# Side-chain substitutions in a nanobody against an immunity protein 63 domain

The target was an immunity protein 63 domain-containing protein from Eubacteriales.

Target sequence: MLDTRYYEGYEGEGEVKVWSEENGNEDGIVIWIGFFNTILEGCFSSEFQKNGIIECYFNQDGFYDEKWEMKYPHIVLEELKRFNEKLLDTRNEEIIKKSKEVVEQLVSFINMAVRNEKNIYVEYD

Starting nanobody (VHH) sequence: QVQLVETGGGLVQPGGSLRLSCAASGFDFSKSVMGWARQVPGKGLEWVSYIYKEITQTYQDSVKGRFTISRDNAKSTVYLQMNSLKPEDTAVYYCATRTGFSSSERPIRSWGQGTQVTVSS

Residues are numbered sequentially along each chain, without an antibody numbering scheme. The target site combined aromatic residues (Phe44, Phe48, Tyr57, Phe58, Tyr64) with acidic ones (Glu41, Asp61, Asp65, Asp89). The nanobody met it with all three binding loops, CDR1 to CDR3, and part of its framework.

All structures and binding effects here were computed and would need confirming by experiment. Each mutant was built on, and compared with, the best design so far, called the incumbent.

## S104L

Ser104 in CDR3 rested against target Trp32. The binder carrying S104L was predicted to match the incumbent in binding and was not kept. Leucine lay against the same tryptophan, while hydrogen bonds from binder Thr58 and Gly100 disappeared. The larger hydrophobic group apparently offered no net benefit.

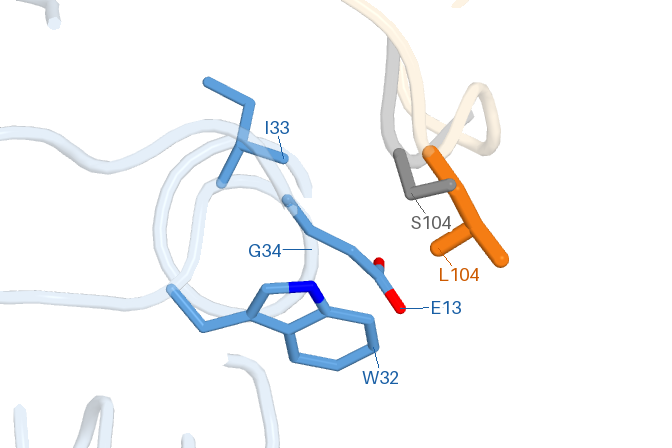
S104L near target Trp32 and Ile33, with the old side chain in gray, the new one in orange and target residues in blue. In every panel, a dashed line is a polar contact in that particular model; a bond that most other predictions lack is treated as absent in the text.

## F101H

Phe101 in CDR3 nestled among target Leu40, Glu41, Phe44 and Tyr57. The F101H mutant was expected to bind less tightly than the incumbent. Histidine could not be placed reliably, so its contacts offered no explanation, although a polar ring may have suited this largely hydrophobic patch poorly.

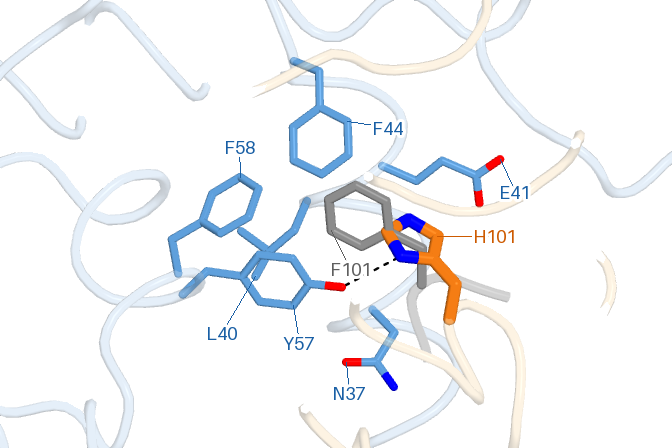
F101H among target Leu40, Glu41, Phe44 and Tyr57.

## G100S

Gly100 in CDR3 hydrogen-bonded through its backbone to target Asn37. In the prediction, G100S left binding about as tight as before, and the incumbent stayed. Serine only grazed target Tyr57 and lacked the bond to Asn37, suggesting that this bond was dispensable.

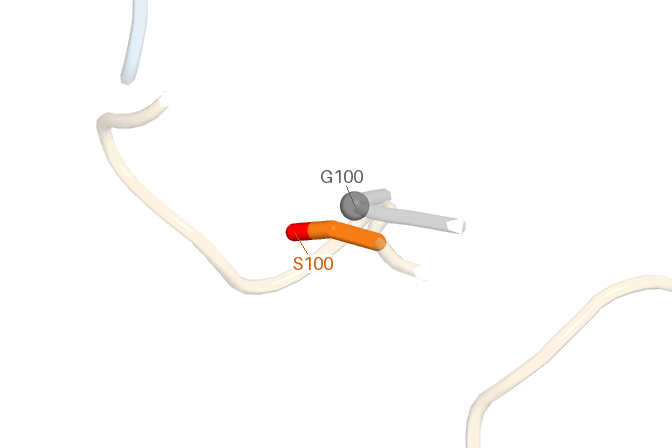
G100S, with no target residue close enough to be drawn.

## K31N

Lys31 in CDR1 formed a salt bridge with target Asp89. With K31N, predicted binding was level with the incumbent's, and lysine was retained. Asparagine found no lasting partner, and binder Lys53 and Thr58 lost hydrogen bonds to the target backbone. The bridge probably contributed little, perhaps because Lys53 also paired with Asp89.

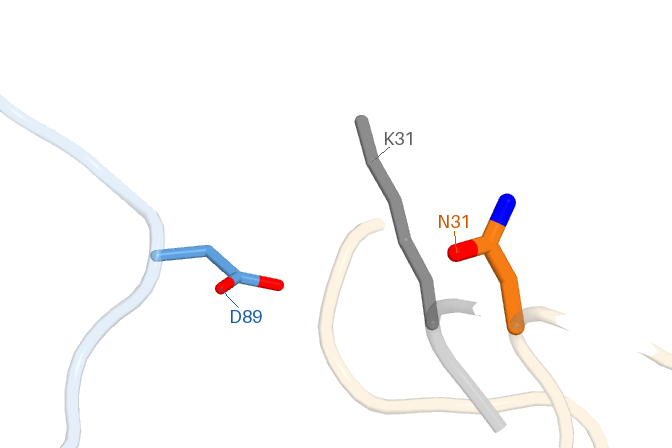
K31N beside target Asp89.

## R106I

Arg106 in CDR3 formed salt bridges with target Asp61 and Asp65 and leaned on Tyr64 and Tyr124. The R106I mutant was expected to bind about as well as the incumbent and did not replace it. Isoleucine kept both tyrosine contacts without either bridge, so packing may have mattered more here than charge.

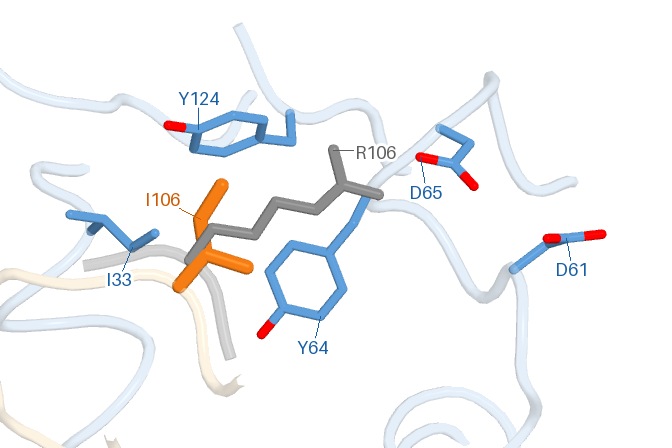
R106I with target Asp61, Tyr64, Asp65 and Tyr124.

## R109T

Arg109 in CDR3 hydrogen-bonded to the backbone of target Phe58 and touched Asn59. By computation, R109T left the nanobody binding far more tightly, and this mutant became the incumbent.

Threonine made no persistent target contact. Elsewhere, binder Ile55 reached target Leu87, and binder Thr58 lost its hydrogen bond. These changes did not explain so large a gain. Possibly the long, charged arginine had cost more to accommodate than its contacts repaid.

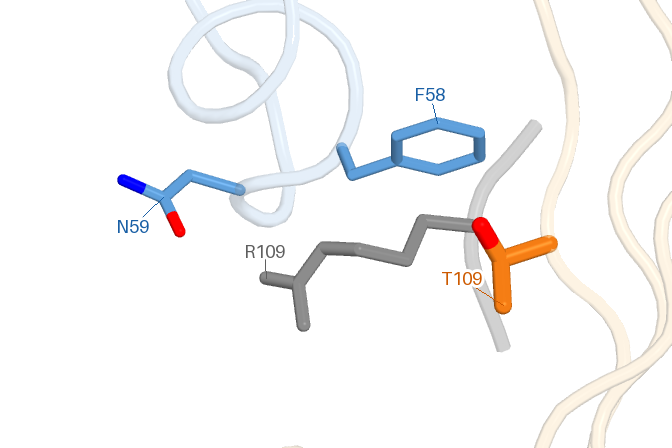
R109T beside target Phe58 and Asn59.

## R106Y

On the R109T background, tyrosine replaced Arg106, the CDR3 residue that had lain by target Tyr64, Asp65 and Tyr124. The binder carrying R106Y underperformed the incumbent in predicted binding.

Tyrosine touched target Gly14, Ile33, Tyr64 and Tyr124 and hydrogen-bonded to the Asp125 backbone, while binder Ile55 left target Leu87. Since isoleucine had been tolerated earlier, the rigid ring was a likelier cause than the missing charge.

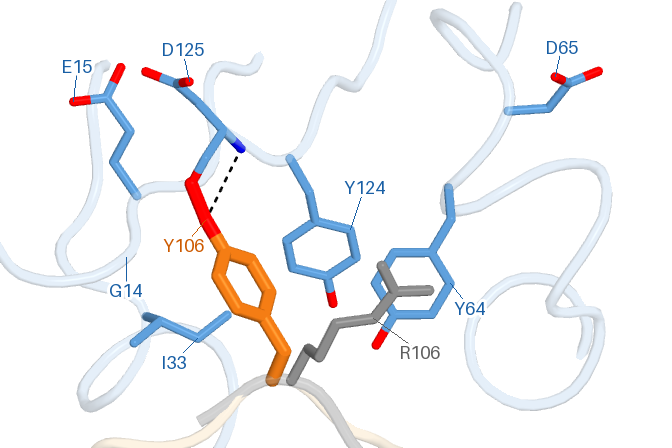
R106Y among target Gly14, Ile33, Tyr64, Tyr124 and Asp125.

## Y52L/Y59F

In CDR2, Tyr52 hydrogen-bonded to target Glu41 and packed against it and Phe44, while binder Tyr59 contacted target Phe48 and Glu55. The Y52L/Y59F mutant was expected to bind far less tightly than the incumbent.

Leu52 kept only the Phe44 contact, and Phe59 scarcely reached Phe48. Both substitutions removed a hydroxyl and a contact with a glutamate, a plausible cost that could not be divided between them.

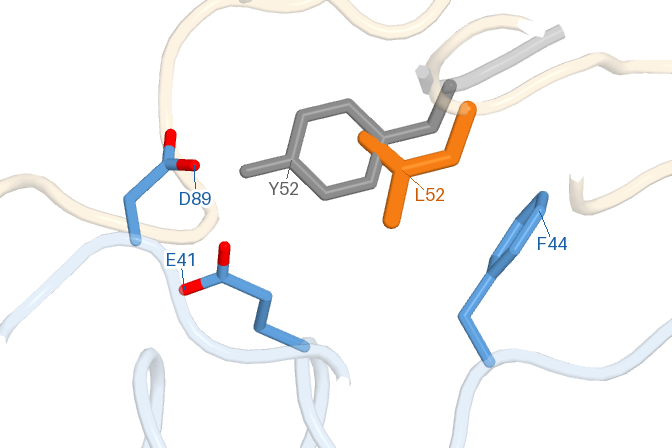
Y52L with target Glu41, Phe44 and Asp89.

## F101V

Phe101 in CDR3 still contacted target Leu40, Glu41, Phe44 and Tyr57. As modelled, F101V weakened binding, and the incumbent stood. Valine kept all these partners except Leu40, so the smaller side chain probably filled the patch less completely in this background.

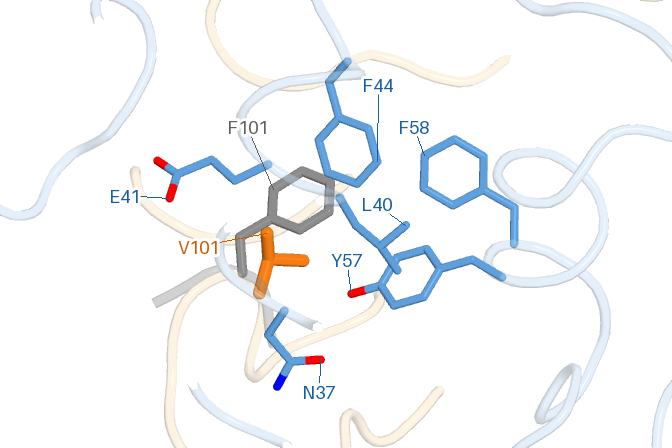
F101V among target Leu40, Glu41, Phe44 and Tyr57.

## T56I/R98P

Thr56 in CDR2 brushed target Ser45 and Ser46. Arg98 in CDR3 lay against target Tyr57 and Phe58 and hydrogen-bonded to the Tyr57 backbone. The binder carrying T56I/R98P fell short of the incumbent in predicted binding.

Ile56 settled against target Phe44 and Ser45, and Pro98 kept both aromatic partners without the hydrogen bond. Binder Lys53 lost its bridge to target Glu41. Proline may have constrained the loop unfavorably, but neither substitution was tested alone.

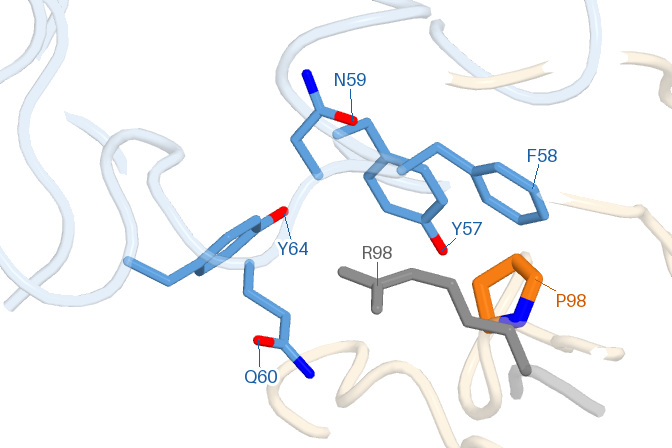
R98P beside target Tyr57 and Phe58.

## P107F

Pro107 in CDR3 sat against target Tyr57 and Tyr64. The P107F mutant was expected to bind more weakly than the incumbent. Phenylalanine touched target Asn37 and Tyr57, and its backbone hydrogen-bonded to Tyr64. However, binder Phe101 lost target Tyr57, and binder Arg106 lost its bridge to target Asp65, suggesting that the bulky ring disturbed its neighbors.

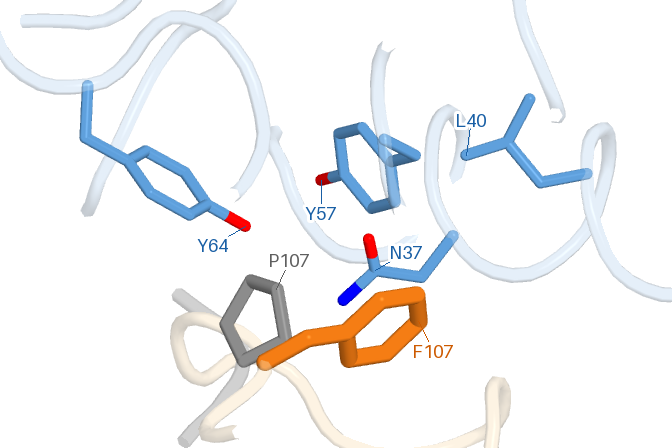
P107F with target Asn37, Tyr57 and Tyr64.

## Y50Q

Tyr50 in CDR2 packed against target Phe58. In the calculation, Y50Q left binding much weaker. Glutamine still touched Phe58, so the contacts alone did not explain the drop. A flexible polar amide was probably a poor substitute for a broad ring on this aromatic surface.

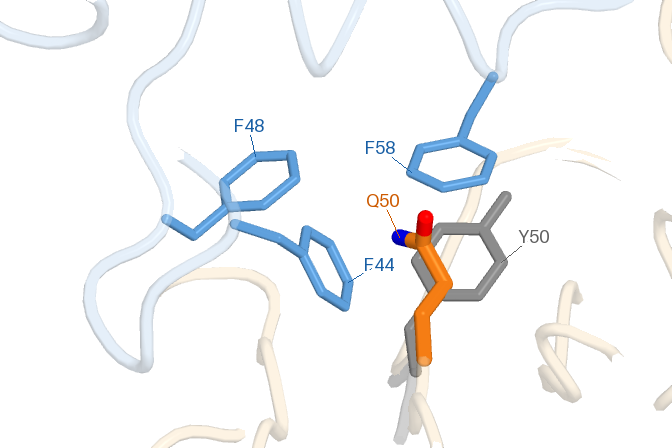
Y50Q among target Phe44, Phe48 and Phe58.

## K53R/Q57V

In CDR2, Lys53 formed salt bridges with target Glu41 and Asp89 and hydrogen-bonded to the Leu87 backbone. Binder Gln57 touched target Phe44 and Phe48 and hydrogen-bonded to the Ser45 backbone. With K53R/Q57V, the binder trailed the incumbent in predicted affinity.

Arginine preserved both bridges, but valine only skimmed target Ser46, and both hydrogen bonds vanished. Losing glutamine's contacts may have mattered, though the pair did not isolate that effect.

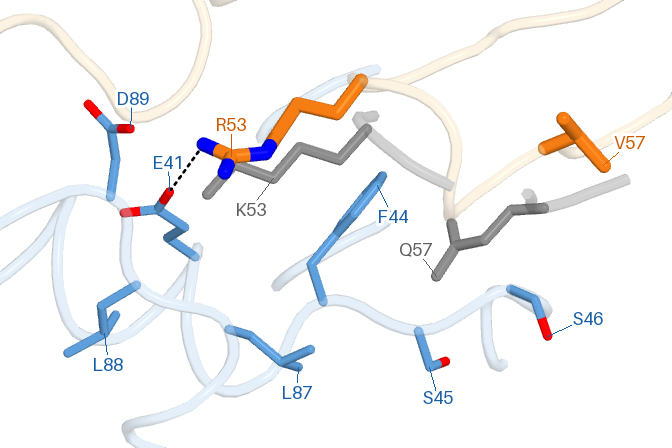
K53R/Q57V with target Glu41, Phe44, Ser45, Leu87 and Asp89.

## R98V

Arg98 in CDR3 still met target Tyr57 and Phe58, with a hydrogen bond to the Tyr57 backbone. The R98V mutant was expected to bind more tightly and became the incumbent, carrying R109T with it.

Valine touched only Phe58, but binder Val33, Trp47 and Thr56 gained contacts with target Phe44, Phe48 and Ser45, respectively. A compact hydrophobic residue may have let these neighbors settle closer, although binder Lys53 and Phe101 lost contacts with target Glu41 and Leu40. Similar gains had accompanied T56I/R98P, so such packing did not guarantee an improvement.

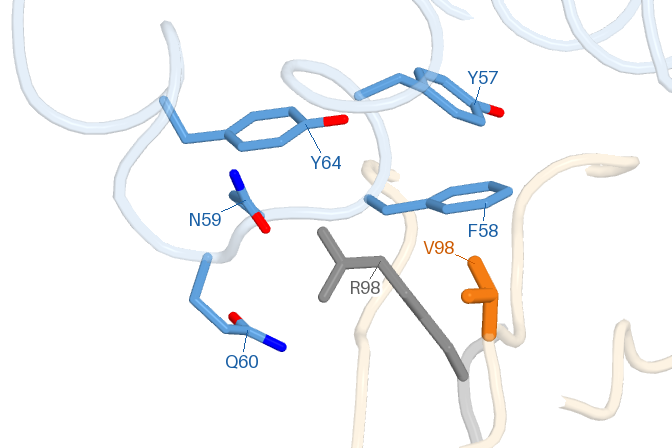
R98V beside target Tyr57 and Phe58.

## S102K

Ser102 in CDR3 lay just within reach of target Glu41 and Asp89. S102K was predicted to leave the nanobody binding far less tightly. Lysine formed a salt bridge with Asp89, but binder Lys31 lost its own bridge to that residue, and framework Lys64 lost one to target Glu47. The added lysine may have crowded an acidic patch already served by positive charges.

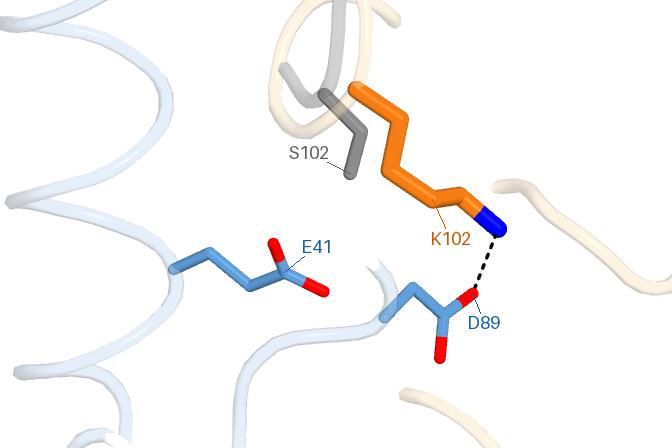
S102K near target Glu41 and Asp89.

## F101N

In this incumbent, Phe101 in CDR3 rested on target Glu41 and Tyr57. The binder carrying F101N fell far below the incumbent in computed binding. Asparagine made only glancing contact with target Asn37, Phe44 and Tyr57, and the bridges from binder Lys31 and Lys64 were lost. As with histidine, a polar side chain seemed ill suited here.

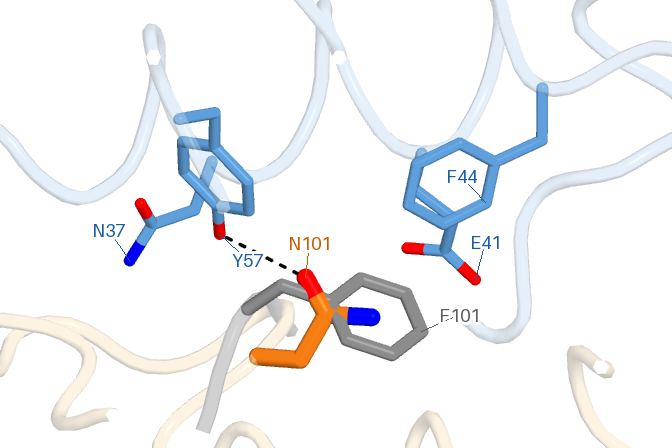
F101N among target Asn37, Glu41, Phe44 and Tyr57.

## G100N/P107V

In CDR3, Gly100 lightly touched target Asn37, and binder Pro107 lay against target Tyr57 and Tyr64. The G100N/P107V mutant was expected to bind less tightly than the incumbent.

Asn100 remained marginal, Val107 kept only Tyr57, and binder Lys31 lost its bridge. Together with P107F, this suggested that proline helped shape the loop, although G100N could also have contributed.

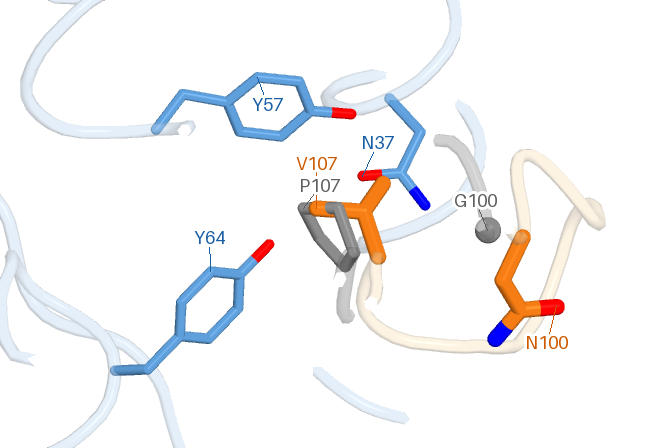
G100N/P107V with target Asn37, Tyr57 and Tyr64.

## T58A/F101V

Thr58 in CDR2 grazed target Ser46, Glu47 and Phe48, while Phe101 in CDR3 contacted target Glu41 and Tyr57. In the prediction, T58A/F101V tightened binding, and the mutant became the incumbent.

Ala58 packed against target Ser46 and Phe48, and Val101 against target Phe44. Binder Lys53 regained its bridge to target Glu41, while binder Thr56 and Gln60 reached target Phe44 and Lys50. The two smaller side chains may have allowed a closer fit. F101V alone had been unfavorable before R98V was adopted, so the gain could have reflected T58A, the pairing or the changed background.

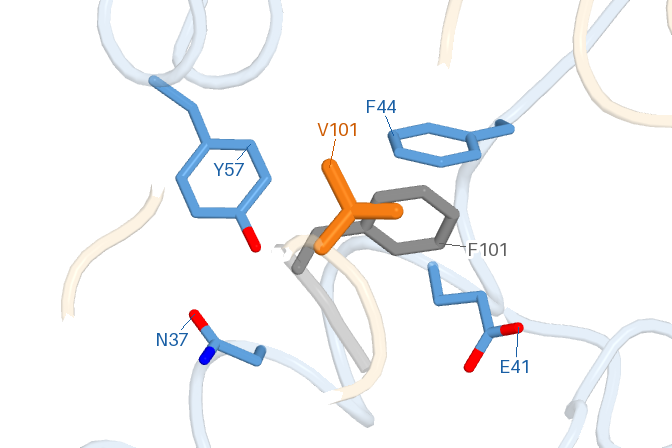
F101V among target Asn37, Glu41, Phe44 and Tyr57.

## The T58A/R98V/F101V/R109T design

The best design overall carried T58A/R98V/F101V/R109T and was predicted to bind far more tightly than the starting nanobody.

Final sequence: QVQLVETGGGLVQPGGSLRLSCAASGFDFSKSVMGWARQVPGKGLEWVSYIYKEITQAYQDSVKGRFTISRDNAKSTVYLQMNSLKPEDTAVYYCATVTGVSSSERPITSWGQGTQVTVSS

Its interface was modelled with confidence. Binder Thr109 now hydrogen-bonded to target Gln60 and the Phe58 backbone, and framework Glu46 and Lys64 formed salt bridges with target Lys50 and Glu47, respectively.

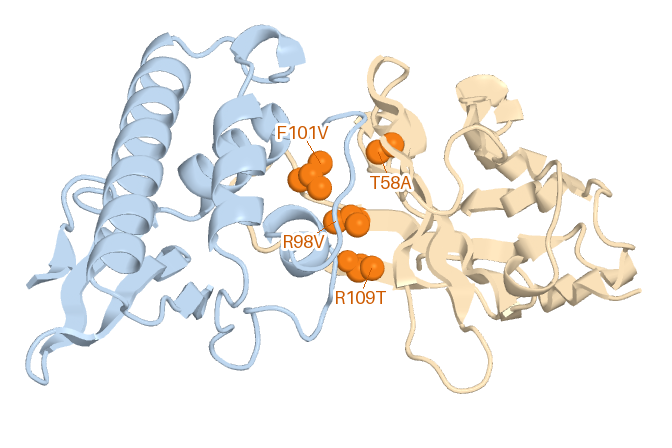
The final complex, with the target in pale blue, the binder in pale orange and the T58A/R98V/F101V/R109T side chains as orange spheres.

## What this target wants from a binder

The predictions favored covering target Phe44, Phe48 and Phe58 with the binder's aromatic Trp47, Tyr50 and Tyr52, surrounded by compact Val33, Ala58, Val98 and Val101. Among those rings, the evidence was clearest for Tyr50. Binder Tyr52 and Lys53 supplied polar partners for target Glu41, with Lys53 also reaching Asp89, while binder Pro107 fitted against target Tyr57 and Tyr64.

In CDR3, the predictions preferred valine at 98 and threonine at 109 to arginine. Position 101 suited a hydrophobic residue whose best size appeared to depend on its surroundings, and position 106 accepted arginine or isoleucine.

They disfavored polar replacements at binder positions 50 and 101, aromatic rings at 106 and 107, and lysine at 102. Paired substitutions also argued, less directly, for retaining binder Tyr52, Gln57 and Tyr59. Although the site was acidic, an extra salt bridge was no assurance of tighter predicted binding, and a close fit over the aromatic surface appeared to matter more.